The target was 6-carboxy-5,6,7,8-tetrahydropterin synthase from the PVC group.

Target sequence: MKISKEFDWEMAHRLLDHESGCRNMHGHSYRMELEIEGEPDESGMIVDFDQVSKILRPLIAELDHSFLCDERDAVLIAFLREQDMKHKVVPFRTTVENLCTYFAGHLQTALAPISNVQGFSMRIYETARNSAVVDVKLREE

Starting minibinder sequence: RTLNEVFELYYEVKGKEPTPQDKYQFYDVALQMRMKDPELWEKLVDESTTGEEIYKIMDDFYNENF

In silico complex, binder last:
Amino acid sequence: MKISKEFDWEMAHRLLDHESGCRNMHGHSYRMELEIEGEPDESGMIVDFDQVSKILRPLIAELDHSFLCDERDAVLIAFLREQDMKHKVVPFRTTVENLCTYFAGHLQTALAPISNVQGFSMRIYETARNSAVVDVKLREE
Amino acid sequence: RTLNEVFELYYEVKGKEPTPQDKYQFYDVALQMRMKDPELWEKLVDESTTGEEIYKIMDDFYNENF
Repeated sequence: MKISKEFDWEMAHRLLDHESGCRNMHGHSYRMELEIEGEPDESGMIVDFDQVSKILRPLIAELDHSFLCDERDAVLIAFLREQDMKHKVVPFRTTVENLCTYFAGHLQTALAPISNVQGFSMRIYETARNSAVVDVKLREE
Repeated sequence: RTLNEVFELYYEVKGKEPTPQDKYQFYDVALQMRMKDPELWEKLVDESTTGEEIYKIMDDFYNENF
């Protein structure tokens, strides 16, 4: 059996590009589609939707209306700090693939102790047409 | 004057409600100005610079560099 939940946020970033010599900041309206697979427990739930929200919403709140910075982009980070702009620094290029892996890793850690959860599929859209998906299997059975 | 105050004065003159993407673009232009023309940057953030002057500075710099 599968349950689903969606999340969204507004975020800006830039990708370091040595070839262009010009790196433009840009934003997306990100949307996450999450499907969790498992069997209902004695309460009749696979997992409480509020529990899923408690895991993901703090991470989303750090990113919402914010800049996501690759740690190698020292110029951007220094500028945002000087201007007192909300931002988060990460140790990876801020591609939608890496962002999806980042969120999926956090959810995997949080759901691993829940024995009736078999796995999940997480898709993050950076535009209406462009997305990345990560499928995580938590149980052999 | 903070860059957020400059941004607010710019959009007050422009007469448009800014989106998050408008703010990100504004900050990108401002970062480029600081790197390429520090004297123009100092004028942009000067407390005496009017909203009309801010609008012209930002618009002229954008059109020349973007």

All structures and binding changes described here are computational predictions, not measurements.

The first candidate modified the binder through L31V, and its predicted affinity for the target fell. The substitution shortened a hydrophobic side chain in the binder's second helix. Neither this candidate nor the starting design could be placed reliably on the target, so no contacts explained the drop. The starting design remained the current lead.

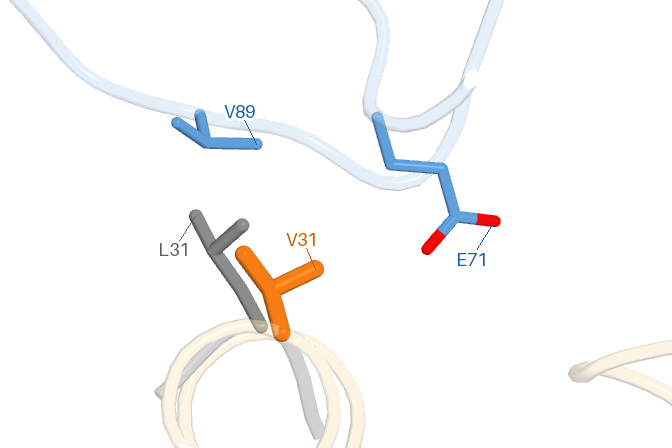
L31V near target Glu71 and Val89, with the old binder overlaid on the new pose, the old side chain in gray, the new one in orange and target residues in blue. Each close-up shows one of several predicted models, with close polar atoms joined by dashes; the description keeps to bonds found in a majority of the models.

With Q25E in place, the binder was predicted to bind less well than the current lead. This put a negative charge on the second helix with little change in size, but the binding position remained uncertain and the cause unclear.

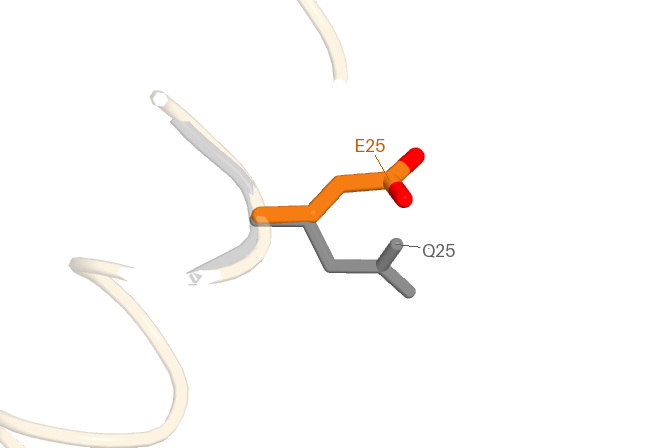
Q25E, with the old binder overlaid on the new pose and no target residue near enough to draw.

In the L3F candidate, predicted recognition of the target was poorer. An aromatic ring replaced a leucine in the binder's first helix, again without a dependable interface to interpret.

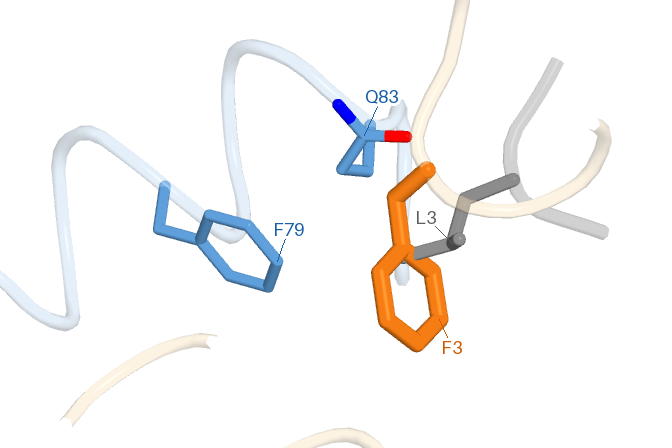
L3F beside target Phe79 and Gln83.

The modelled affinity of the candidate combining P20E and L31Q came out behind that of the current lead. Both substitutions made the second helix more polar. There were no trustworthy contacts to compare, and neither change could be blamed alone.

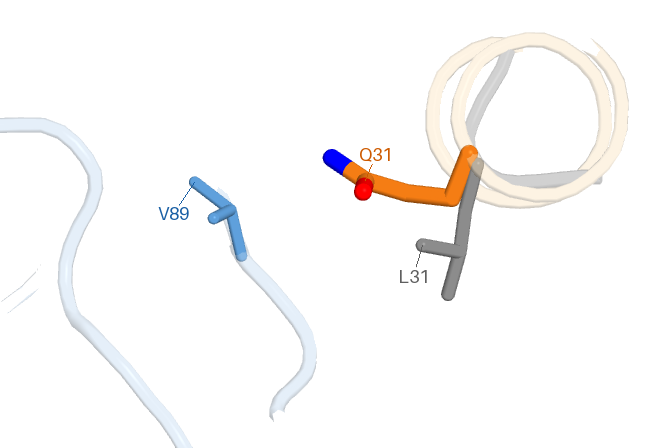
L31Q near target Val89, with the old binder overlaid on the new pose.

Judged against the current lead, the L3Q candidate's predicted hold on the target was looser. Like the aromatic ring before it, a polar amide was a poor substitute for binder Leu3, though the uncertain placement left the reason open. The starting design stayed in front.

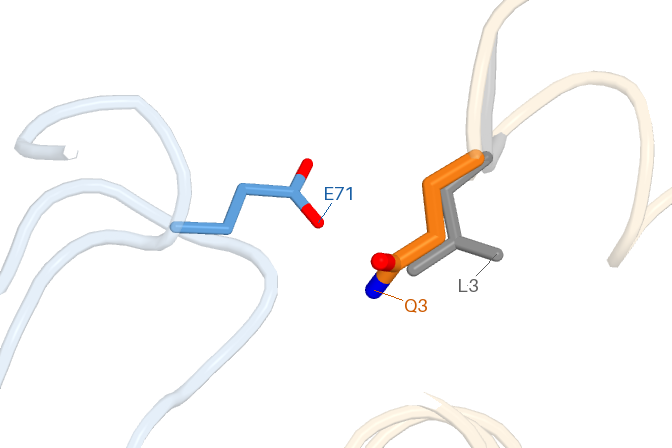
L3Q near target Glu71, with the old binder overlaid on the new pose.

Next the binder was modified through Q21N and Y24V, and its predicted affinity held roughly steady. This candidate did settle into a defined position. On its second helix, Val24 lay against target Ala12, Met25 and His26, while Asn21 just grazed target Gly27. Those contacts brought no clear advantage, and neither substitution was kept.

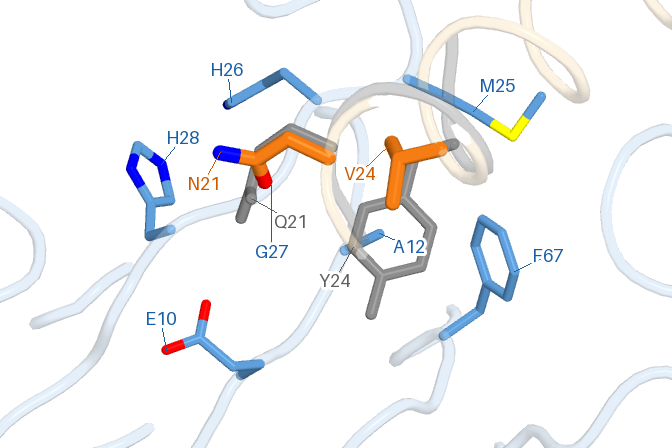
Y24V and Q21N among target Glu10, Ala12, Met25, His26, Gly27, His28 and Phe67.

With W41F in place, the binder was expected to bind better than the current lead. Where the tryptophan version had lacked a reliable placement, Phe41 on the binder's third helix rested against Phe79 and Gln83 of a target helix. The smaller ring may have fitted there more easily while still offering an aromatic surface. This candidate became the current lead.

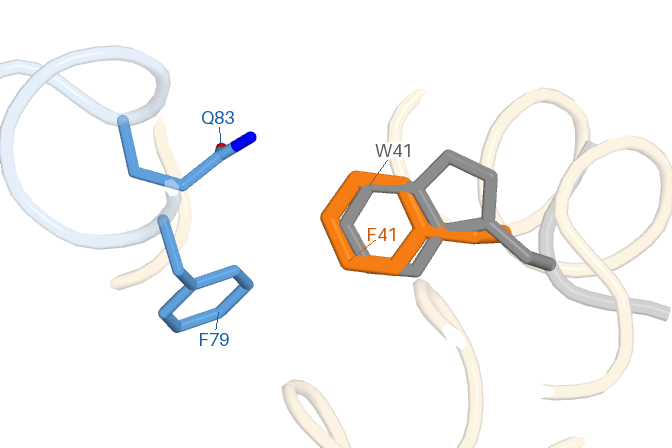
W41F beside target Phe79 and Gln83.

In the L3N candidate, predicted recognition was far poorer. Binder Leu3 had been in contact with target Phe79, and with asparagine there the binder no longer docked convincingly. Taken with the glutamine and phenylalanine results, this suggested that the position needed both leucine's hydrophobicity and something like its shape.

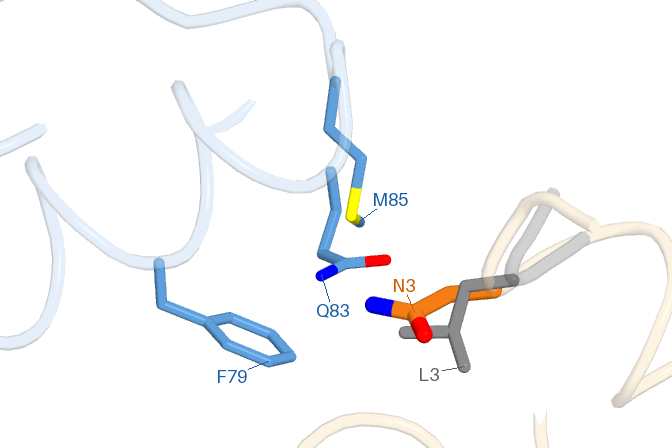
L3N overlaid on the earlier design's pose, near target Phe79, Gln83 and Met85.

Set against the current lead, the computed affinity of the L31R candidate came out far behind. Binder Leu31 had nestled against target Met25 and Phe79, whereas the arginine version had no well-defined binding position. Burying a charge between those nonpolar side chains would probably be costly, since it would have to give up its surrounding water.

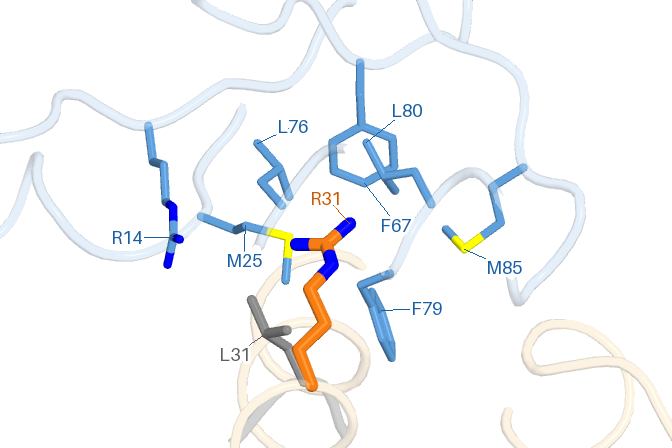
L31R overlaid on the earlier design's pose, among target Arg14, Met25, Phe67, Leu76, Phe79, Leu80 and Met85.

With T2K and L31F together, the binder's predicted hold was firmer than the current lead's. Binder Phe31 kept leucine's contacts with target Met25 and Phe79 and also reached Arg14, Val75 and Leu76. In a binder loop, Thr2 had made no lasting contact, but Lys2 hydrogen-bonded to the backbone of target Glu82 and leaned on Gln83. Binder Leu3 also gained packing and a backbone hydrogen bond with target Gln83, while binder Tyr24 and Phe41 lost touch with target His26 and Gln83, respectively.

Fuller coverage of the hydrophobic patch by Phe31 would fit the poor showing of smaller or polar residues there, but the two substitutions were never tested apart. Both were carried forward.

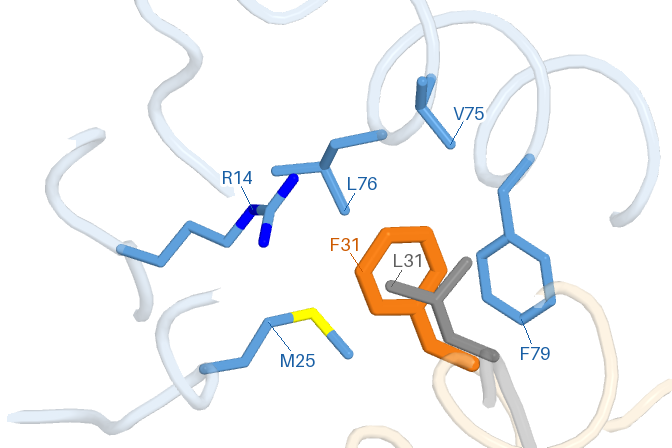
L31F among target Arg14, Met25, Val75, Leu76 and Phe79.

The binder was then modified through R34W, and its predicted affinity rose. On the second helix, Arg34 had touched target Phe79 and formed a salt bridge with Glu82. Trp34 spread across target Val75, Ala78, Phe79 and Glu82, and hydrogen-bonded to that same glutamate. Tryptophan probably suited this spot because it pairs a broad nonpolar face with an NH donor.

Binder Phe41 regained target Gln83, while binder Lys2 lost its contacts with target Glu82 and Gln83, and binder Leu3 lost its backbone hydrogen bond. R34W joined the current lead.

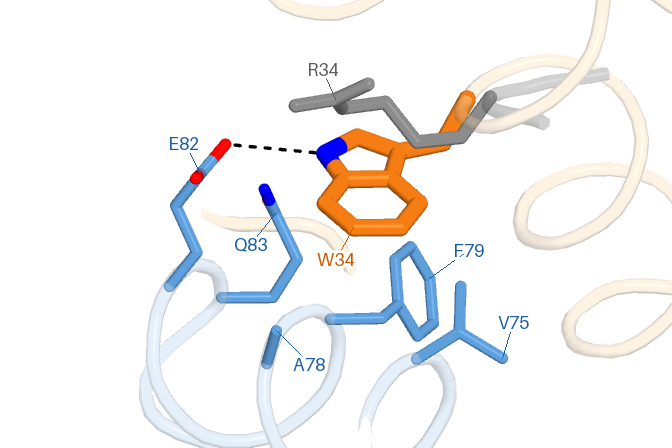
R34W beside target Val75, Ala78, Phe79, Glu82 and Gln83.

With D28N in place, the binder was predicted to bind better. Asp28, in its second helix, already sat against target Asn24 and Met25 and hydrogen-bonded to the Met25 backbone. Asn28 preserved all of this and added a hydrogen bond to target Asn24, plausibly because a neutral amide can donate as well as accept. Binder Tyr24 also gained packing on target Glu10 and hydrogen bonds to the backbones of Glu10 and Ser66. The substitution was kept.

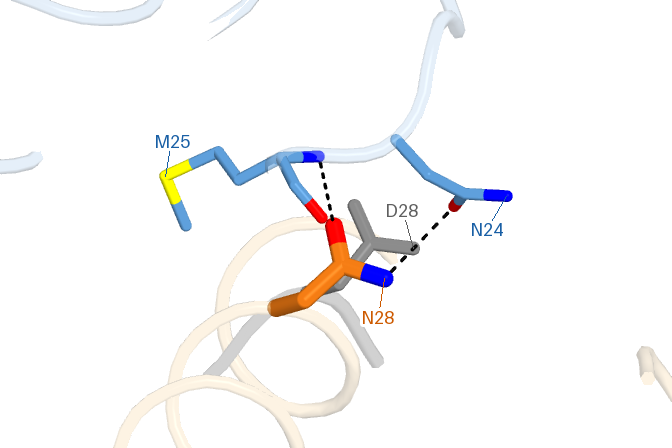
D28N beside target Asn24 and Met25.

In the Y24F candidate, modelled recognition of the target was better. Removing the hydroxyl from binder Tyr24 cost the hydrogen bonds it had just acquired, yet the ring still lay against target Glu10, Met11, Ala12, Gly27, His65 and Phe67. Binder Gln21 now hydrogen-bonded to target Glu10. Perhaps the hydroxyl's bonds had never repaid the cost of taking it out of water, and the ring was what mattered. This candidate became the current lead.

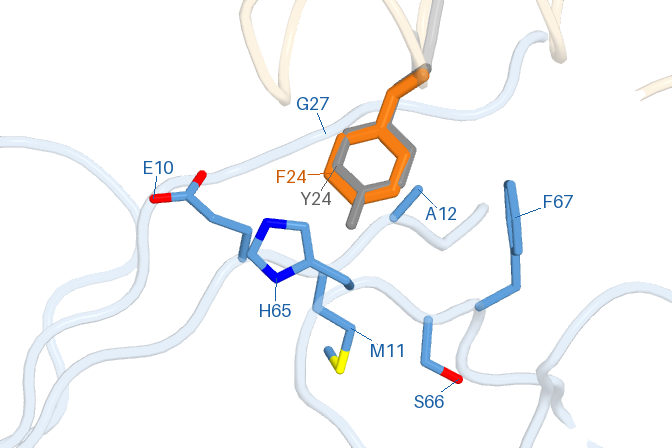
Y24F among target Glu10, Met11, Ala12, Gly27, His65, Ser66 and Phe67.

The predicted affinity of the candidate carrying F24N and W34F came out far behind that of the current lead, and it could no longer be placed with confidence. F24N removed the ring that had covered the target surface around Ala12 and Phe67. W34F shrank the ring lying on target Ala78 and Phe79 and removed its donor to Glu82. Either loss, or both, could have been responsible.

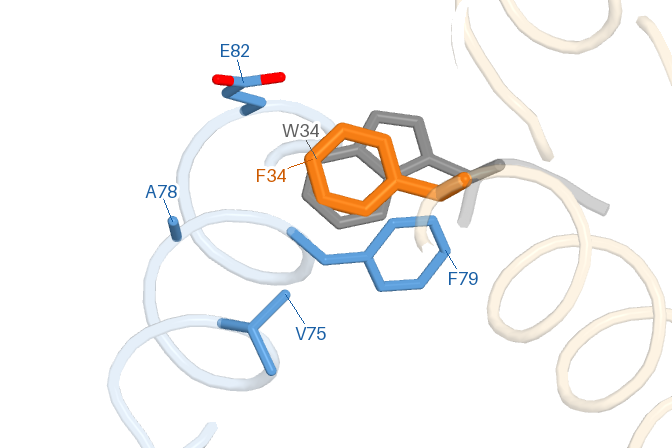
W34F near target Val75, Ala78, Phe79 and Glu82.

Judged against the current lead, the F66Y candidate's computed hold was neither clearly firmer nor looser. Phe66, at the binder's tail, had only brushed target Asn24. Tyr66 packed against it and formed a hydrogen bond, but binder Gln32 lost its own bond to that residue. One bond seemed to have been traded for another, and the substitution was not kept.

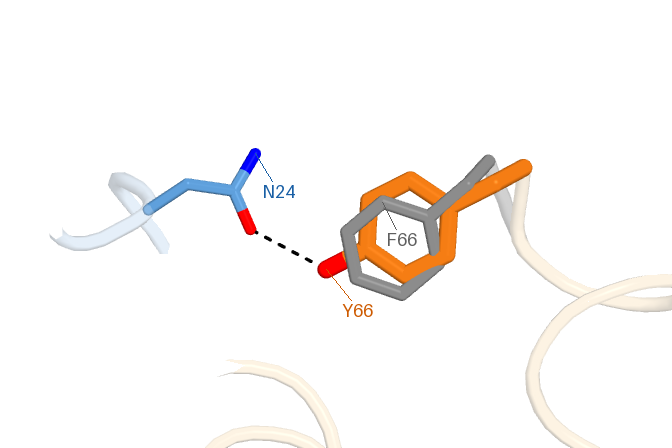
F66Y beside target Asn24.

When the binder was modified through V6A, its predicted affinity held about steady. Neither valine nor alanine at this first-helix position made a persistent contact with the target, which probably explained the tolerance. Binder Gln21 picked up a contact with target His28, but the current lead was unchanged.

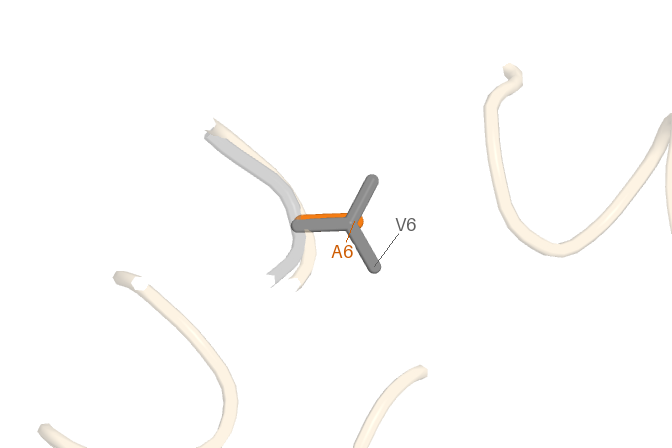
V6A, with no target residue near enough to draw.

With Q32N and M35L in place, the binder was expected to bind less well. On its second helix, Gln32 had hydrogen-bonded to target Asn24 and the backbones of Cys22 and Arg23, whereas the shorter Asn32 kept only the Asn24 bond. Binder Leu35 scarcely reached target Val75, on which Met35 had rested, and binder Asn28 lost its bond to target Asn24. Reduced reach was a plausible cause at both positions, though their effects could not be separated. Both substitutions were dropped.

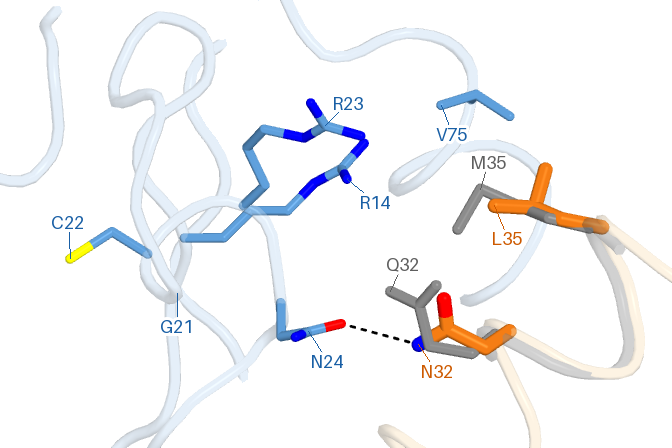
Q32N and M35L among target Arg14, Gly21, Cys22, Arg23, Asn24 and Val75.

The best design overall carried T2K, Y24F, D28N, L31F, R34W and W41F. It had a confidently modelled interface and was predicted to bind far better than the starting design.

Final sequence: RKLNEVFELYYEVKGKEPTPQDKFQFYNVAFQMWMKDPELFEKLVDESTTGEEIYKIMDDFYNENF

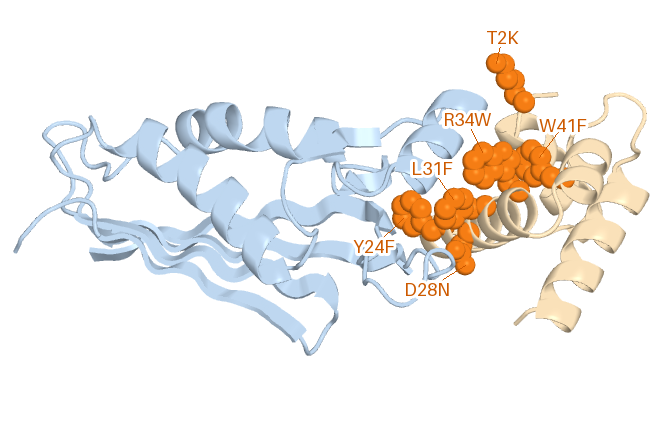
The whole final complex, with the target in pale blue, the binder in pale orange and the side chains that differ from the start as orange spheres.

For this target, the predictions favored a binder whose second helix carried most of the interface, with aromatic side chains at three positions. Phenylalanine was preferred at binder position 24, against target Met11, Ala12 and Phe67, and tryptophan at 34, where it could cover target Phe79 and hydrogen-bond to Glu82. Position 31 appeared to want a large hydrophobe such as phenylalanine among target Met25, Val75, Leu76 and Phe79. From the other helices, binder Leu3 and Phe41 completed the cluster around target Phe79, and both fared better than bulkier alternatives.

Along the target loop from Cys22 to Met25, the predictions favored neutral amides: asparagine at binder position 28 and, less certainly, the longer glutamine at 32, with methionine at 35 reaching target Val75 nearby. They argued against polar residues at binder position 3, smaller or charged ones at 31, and shrinking 24 and 34 or shortening 32 and 35 together. A salt bridge or an extra hydrogen bond was no guarantee of better predicted binding, which seemed to depend more on how well each side chain fitted its patch.